# Reading a minibinder interface, one variant at a time

Our starting design is a 74-residue helical minibinder modelled against a host attachment protein from Rhodobacterales, possibly a single domain of it. Every structure and outcome here is a computer prediction, untested by experiment.

Target sequence: MKPIKTLVLLADDAEARLFENHGPGKGLTEIEDLAVSVLGDKAGSGFADRTGRNSAAPGMAQHGVADQAEAEDDQSRKAFVRAVLAETEGRFADGGFDRFVIAAAPRTLGVLREQMPAALKKALVVDVAKDYLKLTAAEVVEHLADEIVL

Starting design: MSDELRRLFGEFIAEAERRGDLDRGDPMYYAAFFQTFVADLAGGADAPDYQRFRYEYKMKDLLADLRQYLREQQ

This is the structural model for those sequences.
């Protein structure tokens, strides 16, 4: 009987953290090099703000620029989530994980579910509409205790 | 414990016994496998029946019910 291995993803539209669990009651250990790989793929975090600052005129033109910046921010959030999921899927396969868990604020969780590759979707057992990015590994286990044994 | 949950535990234990997975008796270990069993039975984690199961049966209550079920099987 081999232990059940679980991969846990915490994310928002700019940051992601991965944790691994090696069996029930074993807790979580963070995989700390994810942010470097994902940030390398997402060259323009904060990108829309940097290009739109030249709007000096108040009113209509500023409003139109803000609408375009919001649309570009949405595409970049989706691109970031896609990059996170691609990296996550690679680690899921390479690590021999059996179960997948996600926790994210509702907006990001929605994008994660829509963009999730088939392998992760098949393994997904718990999703939580909460932003846990500031928690320690022990705190994440505690907050997920109503949903899954880690 | 609901009749639905008791039936599901019975089916789960029978399947785990058939696979030779039952030599422990650890409720946490069984709860982890049981959750996967229910997800597979419902058609995956996105299946409406599985999402309803997650809503109805929180892990703390599930562990308590599973411990009771296992005691009754001695």
């Amino acid at each position: 009987m081999k232990p059940i291995k679980t991969l846990v993803l915490l994310a928002d539209d700019a940051e992601a953290r991965l944790f691994e669990n090696h069996g029930p009651g074993k807790g979580l250990t963070e995989i700390e090099d994810l942010a470097v790989s994902v940030l390398g793929d997402k060259a323009g975090s904060g990108f829309a703000d940097r290009t739109g600052r030249n709007s000096a005129a108040p009113g209509m033109a500023q409003h139109g620029v803000a609408d375009q910046a919001e649309a570009e921010d949405d595409q970049s959030r989706k691109a970031f989530v896609r990059a996170v999921l691609a990296e996550t899927e690679g680690r899921f396969a390479d690590g021999g994980f059996d179960r997948f868990v996600i926790a994210a604020a509702p907006r990001t969780l929605g994008v994660l579910r829509e963009q999730m590759p088939a392998a992760l979707k098949k393994a997904l057992v718990v999703d939580v509409a909460k932003d846990y990015l500031k928690l320690t590994a022990a705190e994440v286990v505690e907050h997920l205790a109503d949903e899954i044994v880690l | 414990m609901s009749d639905e949950l008791r039936r599901l535990f019975g089916e789960f234990i029978a399947e785990a016994e058939r696979r030779g997975d039952l030599d422990r008796g650890d409720p946490m270990y069984y709860a982890a496998f049981f959750q996967t069993f229910v997800a597979d039975l419902a058609g995956g984690a996105d299946a409406p029946d599985y999402q309803r199961f997650r809503y109805e049966y929180k892990m703390k209550d599930l562990l308590a019910d599973l411990r009771q079920y296992l005691r009754e099987q001695q």

The binder's second helix rests Met28, Tyr29 and Phe33 on a patch formed by target Met1, Ile4, Pro24 and Val149, while its Gln35 hydrogen-bonds to target Arg99 and the Glu147 backbone. In a binder loop, Ala45 meets target Leu124 and Asp46 pairs with target Arg113. Tyr50 and Arg54, on the third helix, reach target Val125 through Asp127, and Met59, on the fourth, lies along the target's C-terminal end.

## Step 1: Position 50

Q: Should we consider tyrosine 50 to phenylalanine a downgrade from the start?

A: Yes, a predicted downgrade. Binder Tyr50 hydrogen-bonds to the backbone of target Val125. Phenylalanine keeps the ring but lacks the hydroxyl, and the variant cannot be placed reliably, suggesting that this polar contact helps seat the binder. The start remains the running best.

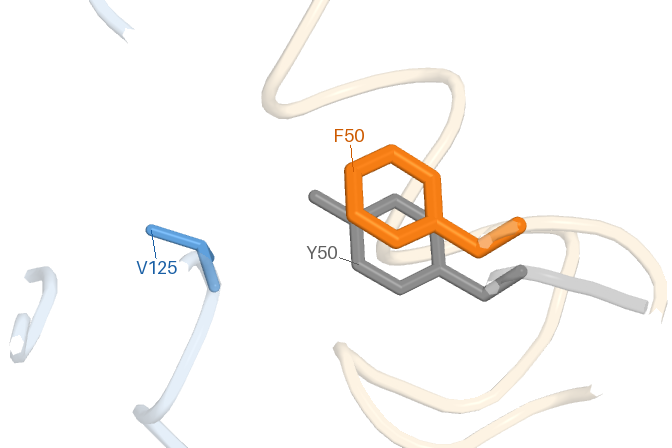
Tyrosine 50 to phenylalanine beside target Val125, with the old side chain gray, the new one orange and the target blue. The close-ups each come from a single predicted structure, whose polar contacts are dashed; the text counts only contacts that most of the models share.

## Step 2: Position 28

Q: Would methionine 28 to isoleucine strengthen the binder's grip?

A: No, predicted binding stays roughly where it was. Both hydrophobic side chains cover target Pro24 and Val149. Binder Tyr29 gains contact with target Ile4, while binder Gln35 loses its bond to target Arg99. Methionine stays.

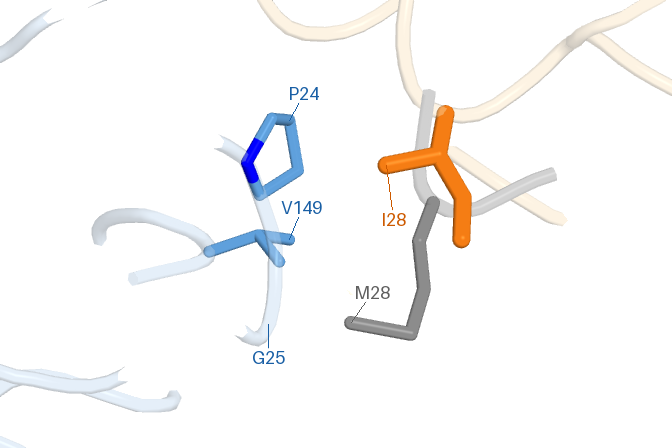
Methionine 28 to isoleucine, with target Pro24, Gly25 and Val149.

## Step 3: Position 29

Q: Say we mutate tyrosine 29 to asparagine. Gain, loss, or no real change?

A: A large predicted gain. Tyrosine lies against target Met1 and Pro24. Asparagine instead hydrogen-bonds to the backbone of target Lys2 and Ile4 and touches Pro3. Its small amide can both donate and accept hydrogen bonds, which likely suits this exposed loop backbone. This becomes the running best.

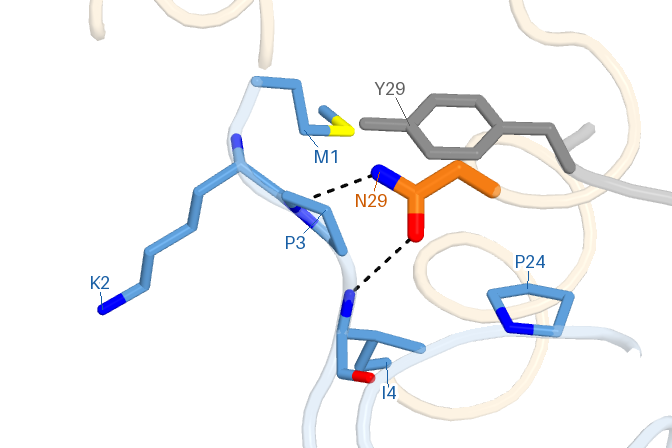
Tyrosine 29 to asparagine, with target Met1 through Ile4 and Pro24.

## Step 4: Positions 16, 35 and 45

Q: Is the binder stronger with alanine 16 to isoleucine, glutamine 35 to isoleucine and alanine 45 to methionine?

A: No, it is predicted to be far weaker, with no dependable placement. Isoleucine cannot make the side-chain hydrogen bonds of binder Gln35, and methionine adds bulk beside target Leu124. Position 16, in the first helix, has no lasting target contact beforehand but could affect folding. We cannot single out a cause, and none is kept.

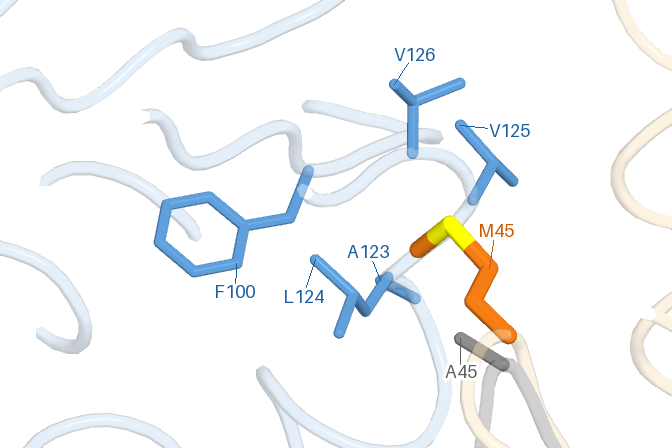
Alanine 45 to methionine, overlaid on the earlier pose near target Phe100 and Ala123 through Val126.

## Step 5: Position 45

Q: Could alanine 45 to phenylalanine give a tighter hold?

A: No, the modelled hold stays similar. Alanine touches only target Leu124, whereas the ring also reaches Arg113 and Val125 through Asp127. Binder Arg54 meanwhile loses its packing against target Val126, perhaps offsetting the added surface. Alanine stays.

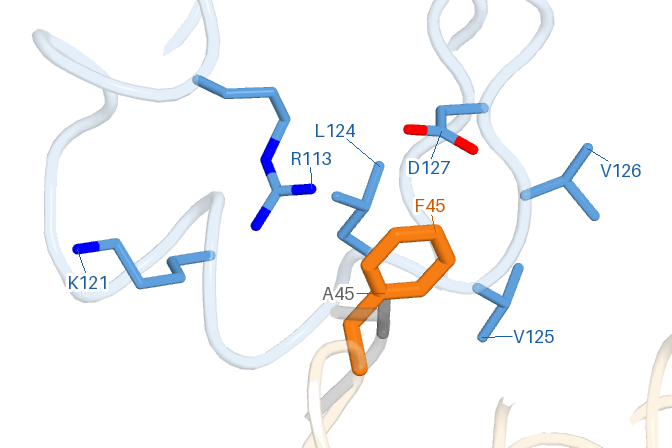
Alanine 45 to phenylalanine, with target Arg113, Lys121 and Leu124 through Asp127.

## Step 6: Positions 12, 46 and 63

Q: Is combining phenylalanine 12 to leucine, aspartate 46 to glutamate and leucine 63 to phenylalanine a downgrade?

A: Yes, a large predicted one, and all are dropped. The contacts do not explain it: glutamate keeps the salt bridge to target Arg113, and binder positions 12 and 63 make no consistent target contact before or after. Disturbed packing between the binder's helices is one possibility.

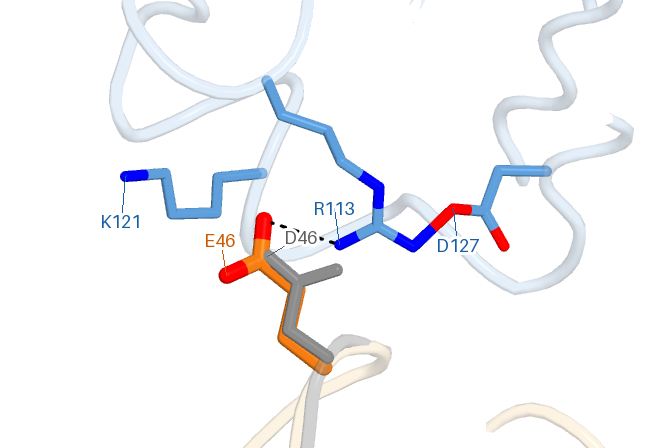
Aspartate 46 to glutamate, with target Arg113, Lys121 and Asp127.

## Step 7: Position 50

Q: Would tyrosine 50 to isoleucine strengthen the grip?

A: No, it greatly weakens the predicted grip, leaving the binder's placement uncertain. Tyrosine both leans on target Val125 and bonds to its backbone. Short, branched isoleucine cannot supply that bond and probably lacks the reach as well. Tyrosine stays.

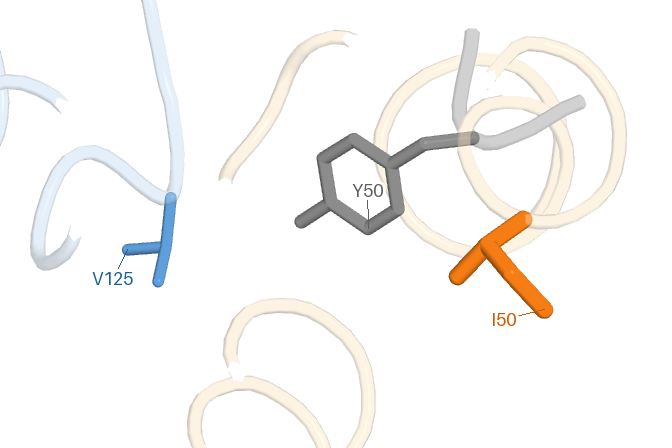
Tyrosine 50 to isoleucine beside target Val125.

## Step 8: Position 39

Q: Say we mutate alanine 39 to arginine. Gain, loss, or no real change?

A: A large computed gain. From the second helix, alanine only grazes target Leu124. Arginine hydrogen-bonds to the backbone of target Lys122, Ala123 and Leu124 and rests against Ala123. Its long, positive side chain plausibly suits the free carbonyls where a target helix ends. Binder Thr36 also gains contact with target Arg99. Arg39 joins the running best.

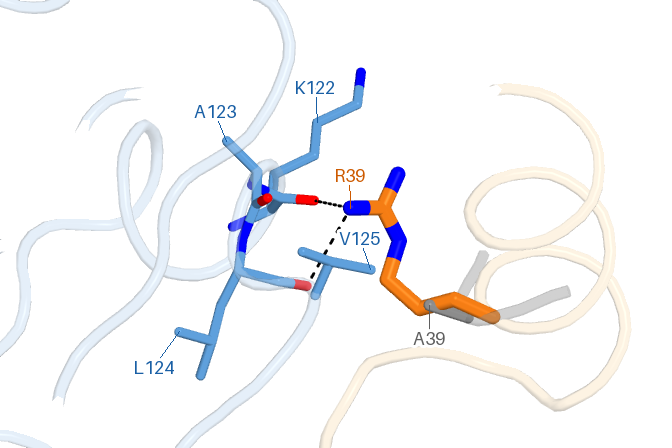
Alanine 39 to arginine, with target Lys122 through Val125.

## Step 9: Position 54

Q: Is the arginine 54 to glutamate variant a stronger binder?

A: No, it is predicted to be much weaker. Arginine forms salt bridges with target Asp127 and Glu147, bonds to the Asp127 backbone and touches Val126. Glutamate loses all this and puts negative charge near Glu147, a likely repulsion. A new bridge from binder Lys58 to that residue does not rescue it. Arginine stays.

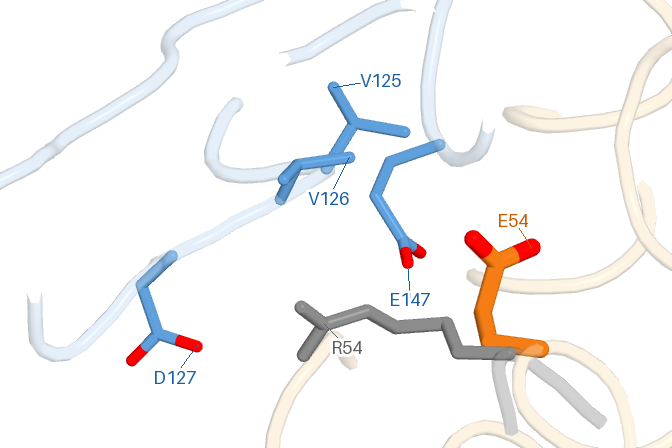
Arginine 54 to glutamate, with target Val125 through Asp127 and Glu147.

## Step 10: Positions 30, 45 and 62

Q: Could tyrosine 30 to methionine, alanine 45 to phenylalanine and leucine 62 to valine tighten the hold?

A: Yes, the predicted hold is tighter. Binder Phe45 again spreads over target Arg113 and Leu124 through Asp127. Binder Met30 has less contact with target Met1 than tyrosine has, and position 62 makes no steady contact either way. Phenylalanine alone changes little in step 5, before Arg39 is present, so the credit belongs to the combination in this setting. All three carry forward.

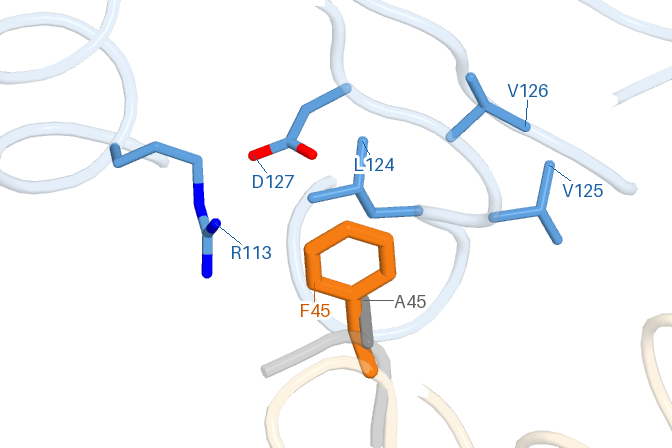
Alanine 45 to phenylalanine, with target Arg113 and Leu124 through Asp127.

## Step 11: Position 57

Q: Should tyrosine 57 to asparagine count as a downgrade from the running best?

A: Yes, a severe predicted downgrade, with no trustworthy bound arrangement. Binder Tyr57 only brushes target Asp146, too little to explain this. Its ring may instead support the binder's own loop. Tyrosine stays.

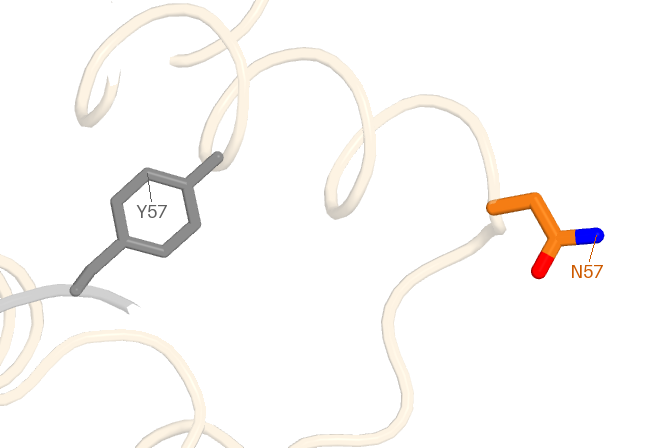
Tyrosine 57 to asparagine, overlaid on the earlier pose, with no target residue close enough to draw.

## Step 12: Positions 33, 35 and 50

Q: Would phenylalanine 33 to tyrosine, glutamine 35 to methionine and tyrosine 50 to histidine strengthen the grip?

A: No, computed binding hardly moves. Binder Tyr33 keeps the packing against target Met1 and Ile4 and adds a bond to the Lys2 backbone. Binder Met35 gives up glutamine's bonds, and His50 only skims target Val125. Gains may balance losses, so the bonds from positions 35 and 50 appear dispensable in this combination. None is kept.

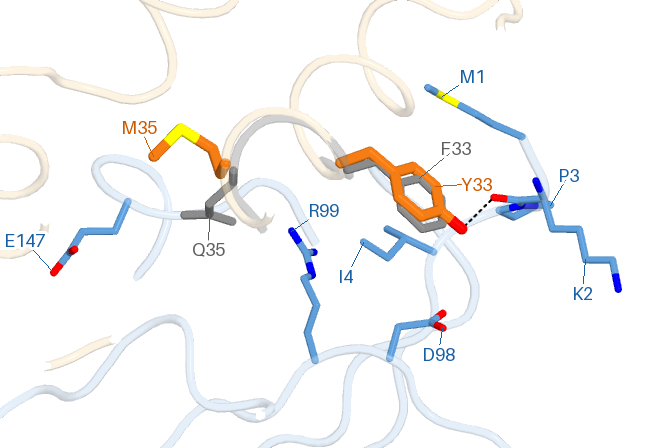
Phenylalanine 33 to tyrosine and glutamine 35 to methionine, with target Met1 through Ile4, Asp98, Arg99 and Glu147.

## Step 13: Positions 23, 33 and 58

Q: Say we combine aspartate 23 to serine, phenylalanine 33 to methionine and lysine 58 to arginine. Gain, loss, or no real change?

A: No real change is predicted. Binder Met33 holds target Ile4 but releases Met1, which binder Ser23 now contacts more fully. Binder Arg58 adds a salt bridge to target Asp146, though such pairs often yield little when exposed to water. The running best stands.

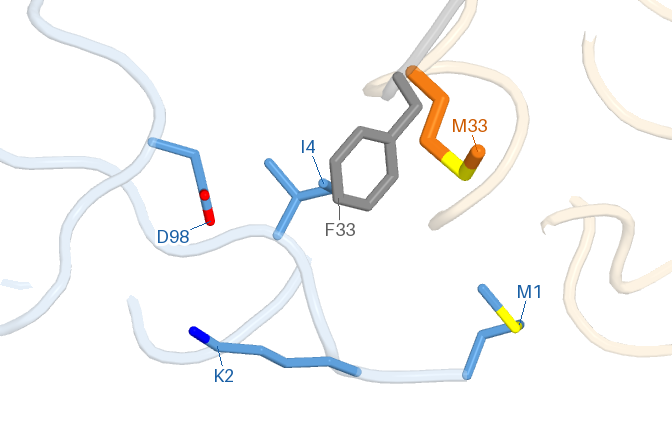
Phenylalanine 33 to methionine, with target Met1, Lys2, Ile4 and Asp98.

## Step 14: Position 60

Q: Is the lysine 60 to tyrosine variant a stronger binder?

A: No, it is expected to bind about as well. From the fourth helix, lysine scarcely reaches target Ala145, while tyrosine lies against both Ala145 and Val149. Extra packing here apparently adds little, and lysine stays.

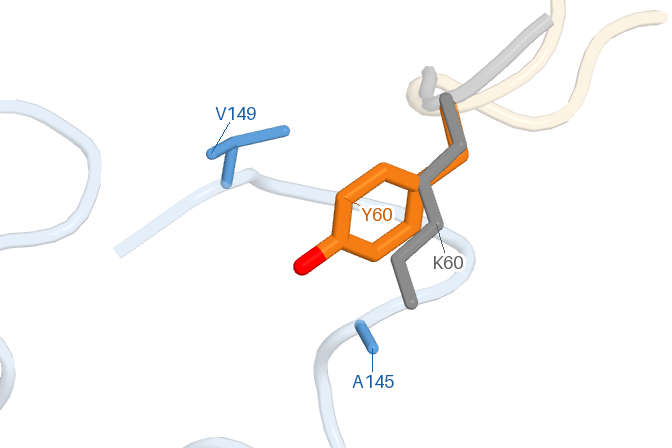
Lysine 60 to tyrosine, with target Ala145 and Val149.

## Step 15: Positions 28, 33 and 54

Q: Could methionine 28 to leucine, phenylalanine 33 to tryptophan and arginine 54 to asparagine tighten the hold?

A: No, the modelled hold stays similar. Binder Leu28 touches target Val149 as well as Pro24, and binder Trp33 extends to target Asp98 and bonds to the Lys2 backbone. Binder Asn54 forfeits arginine's salt bridges but, unlike glutamate, brings no repelling charge. These effects may cancel, and none of the mutations is kept.

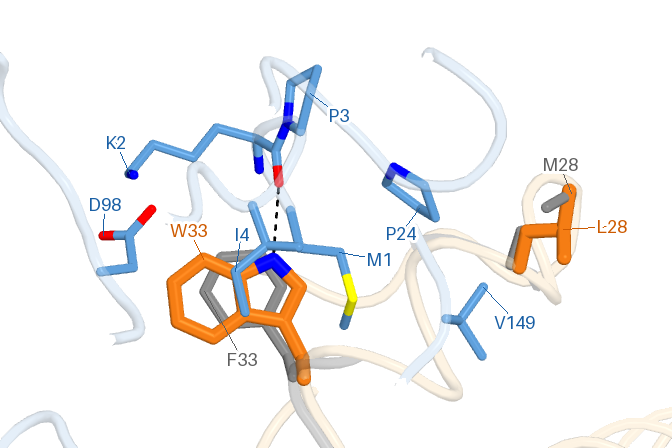
Phenylalanine 33 to tryptophan and methionine 28 to leucine, with target Met1 through Ile4, Pro24, Asp98 and Val149.

## Step 16: Position 46

Q: Should we consider aspartate 46 to valine a downgrade?

A: Yes, a large predicted downgrade, and the binder finds no convincing seat. Nonpolar valine cannot replace aspartate's salt bridge to target Arg113, which probably helps anchor the binder's loop. That bridge is no guarantee, however, since the variant in step 6 retains it and still fares poorly. Aspartate stays.

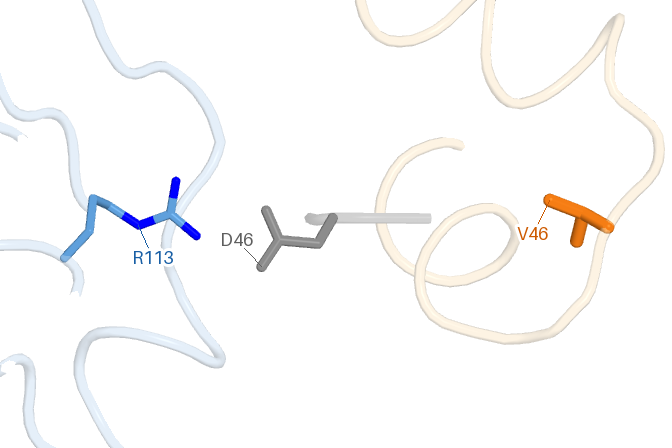
Aspartate 46 to valine, overlaid on the earlier pose beside target Arg113.

## What the predictions favor

The best design overall comes from step 10 and is predicted to bind far better than the start. It carries tyrosine 29 to asparagine, tyrosine 30 to methionine, alanine 39 to arginine, alanine 45 to phenylalanine and leucine 62 to valine.

Final design: MSDELRRLFGEFIAEAERRGDLDRGDPMNMAAFFQTFVRDLAGGFDAPDYQRFRYEYKMKDVLADLRQYLREQQ

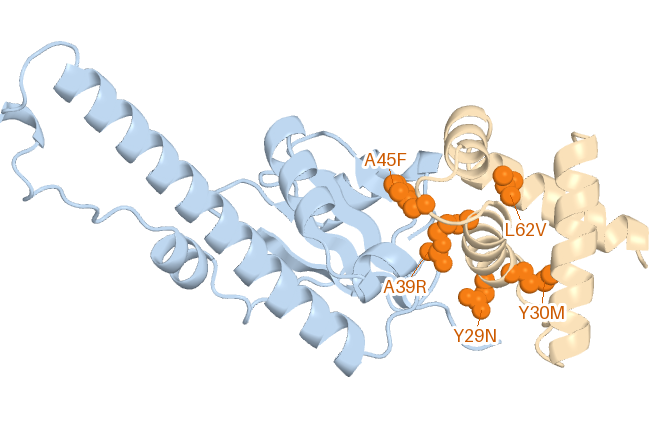
The final complex, with the target pale blue, the binder pale orange and side chains that differ from the start as orange spheres.

Above all, the predictions favor side chains that hydrogen-bond to the target's exposed backbone: asparagine at binder position 29 for target Lys2 and Ile4, arginine at 39 for target Lys122 through Leu124, and tyrosine at 50 for target Val125. They also favor complementary charges, with binder Asp46 facing target Arg113 and binder Arg54 facing target Asp127 and Glu147.

Packing appears more forgiving. Binder positions 28 and 33 accept several hydrophobic or aromatic side chains, mostly tested in combination, and phenylalanine at 45 is favored alongside Met30 and Val62. The predictions argue against a purely nonpolar residue at 50, valine at 46, negative charge at 54 and trading the ring at 57 for asparagine. Added contact alone does not reliably improve predicted binding.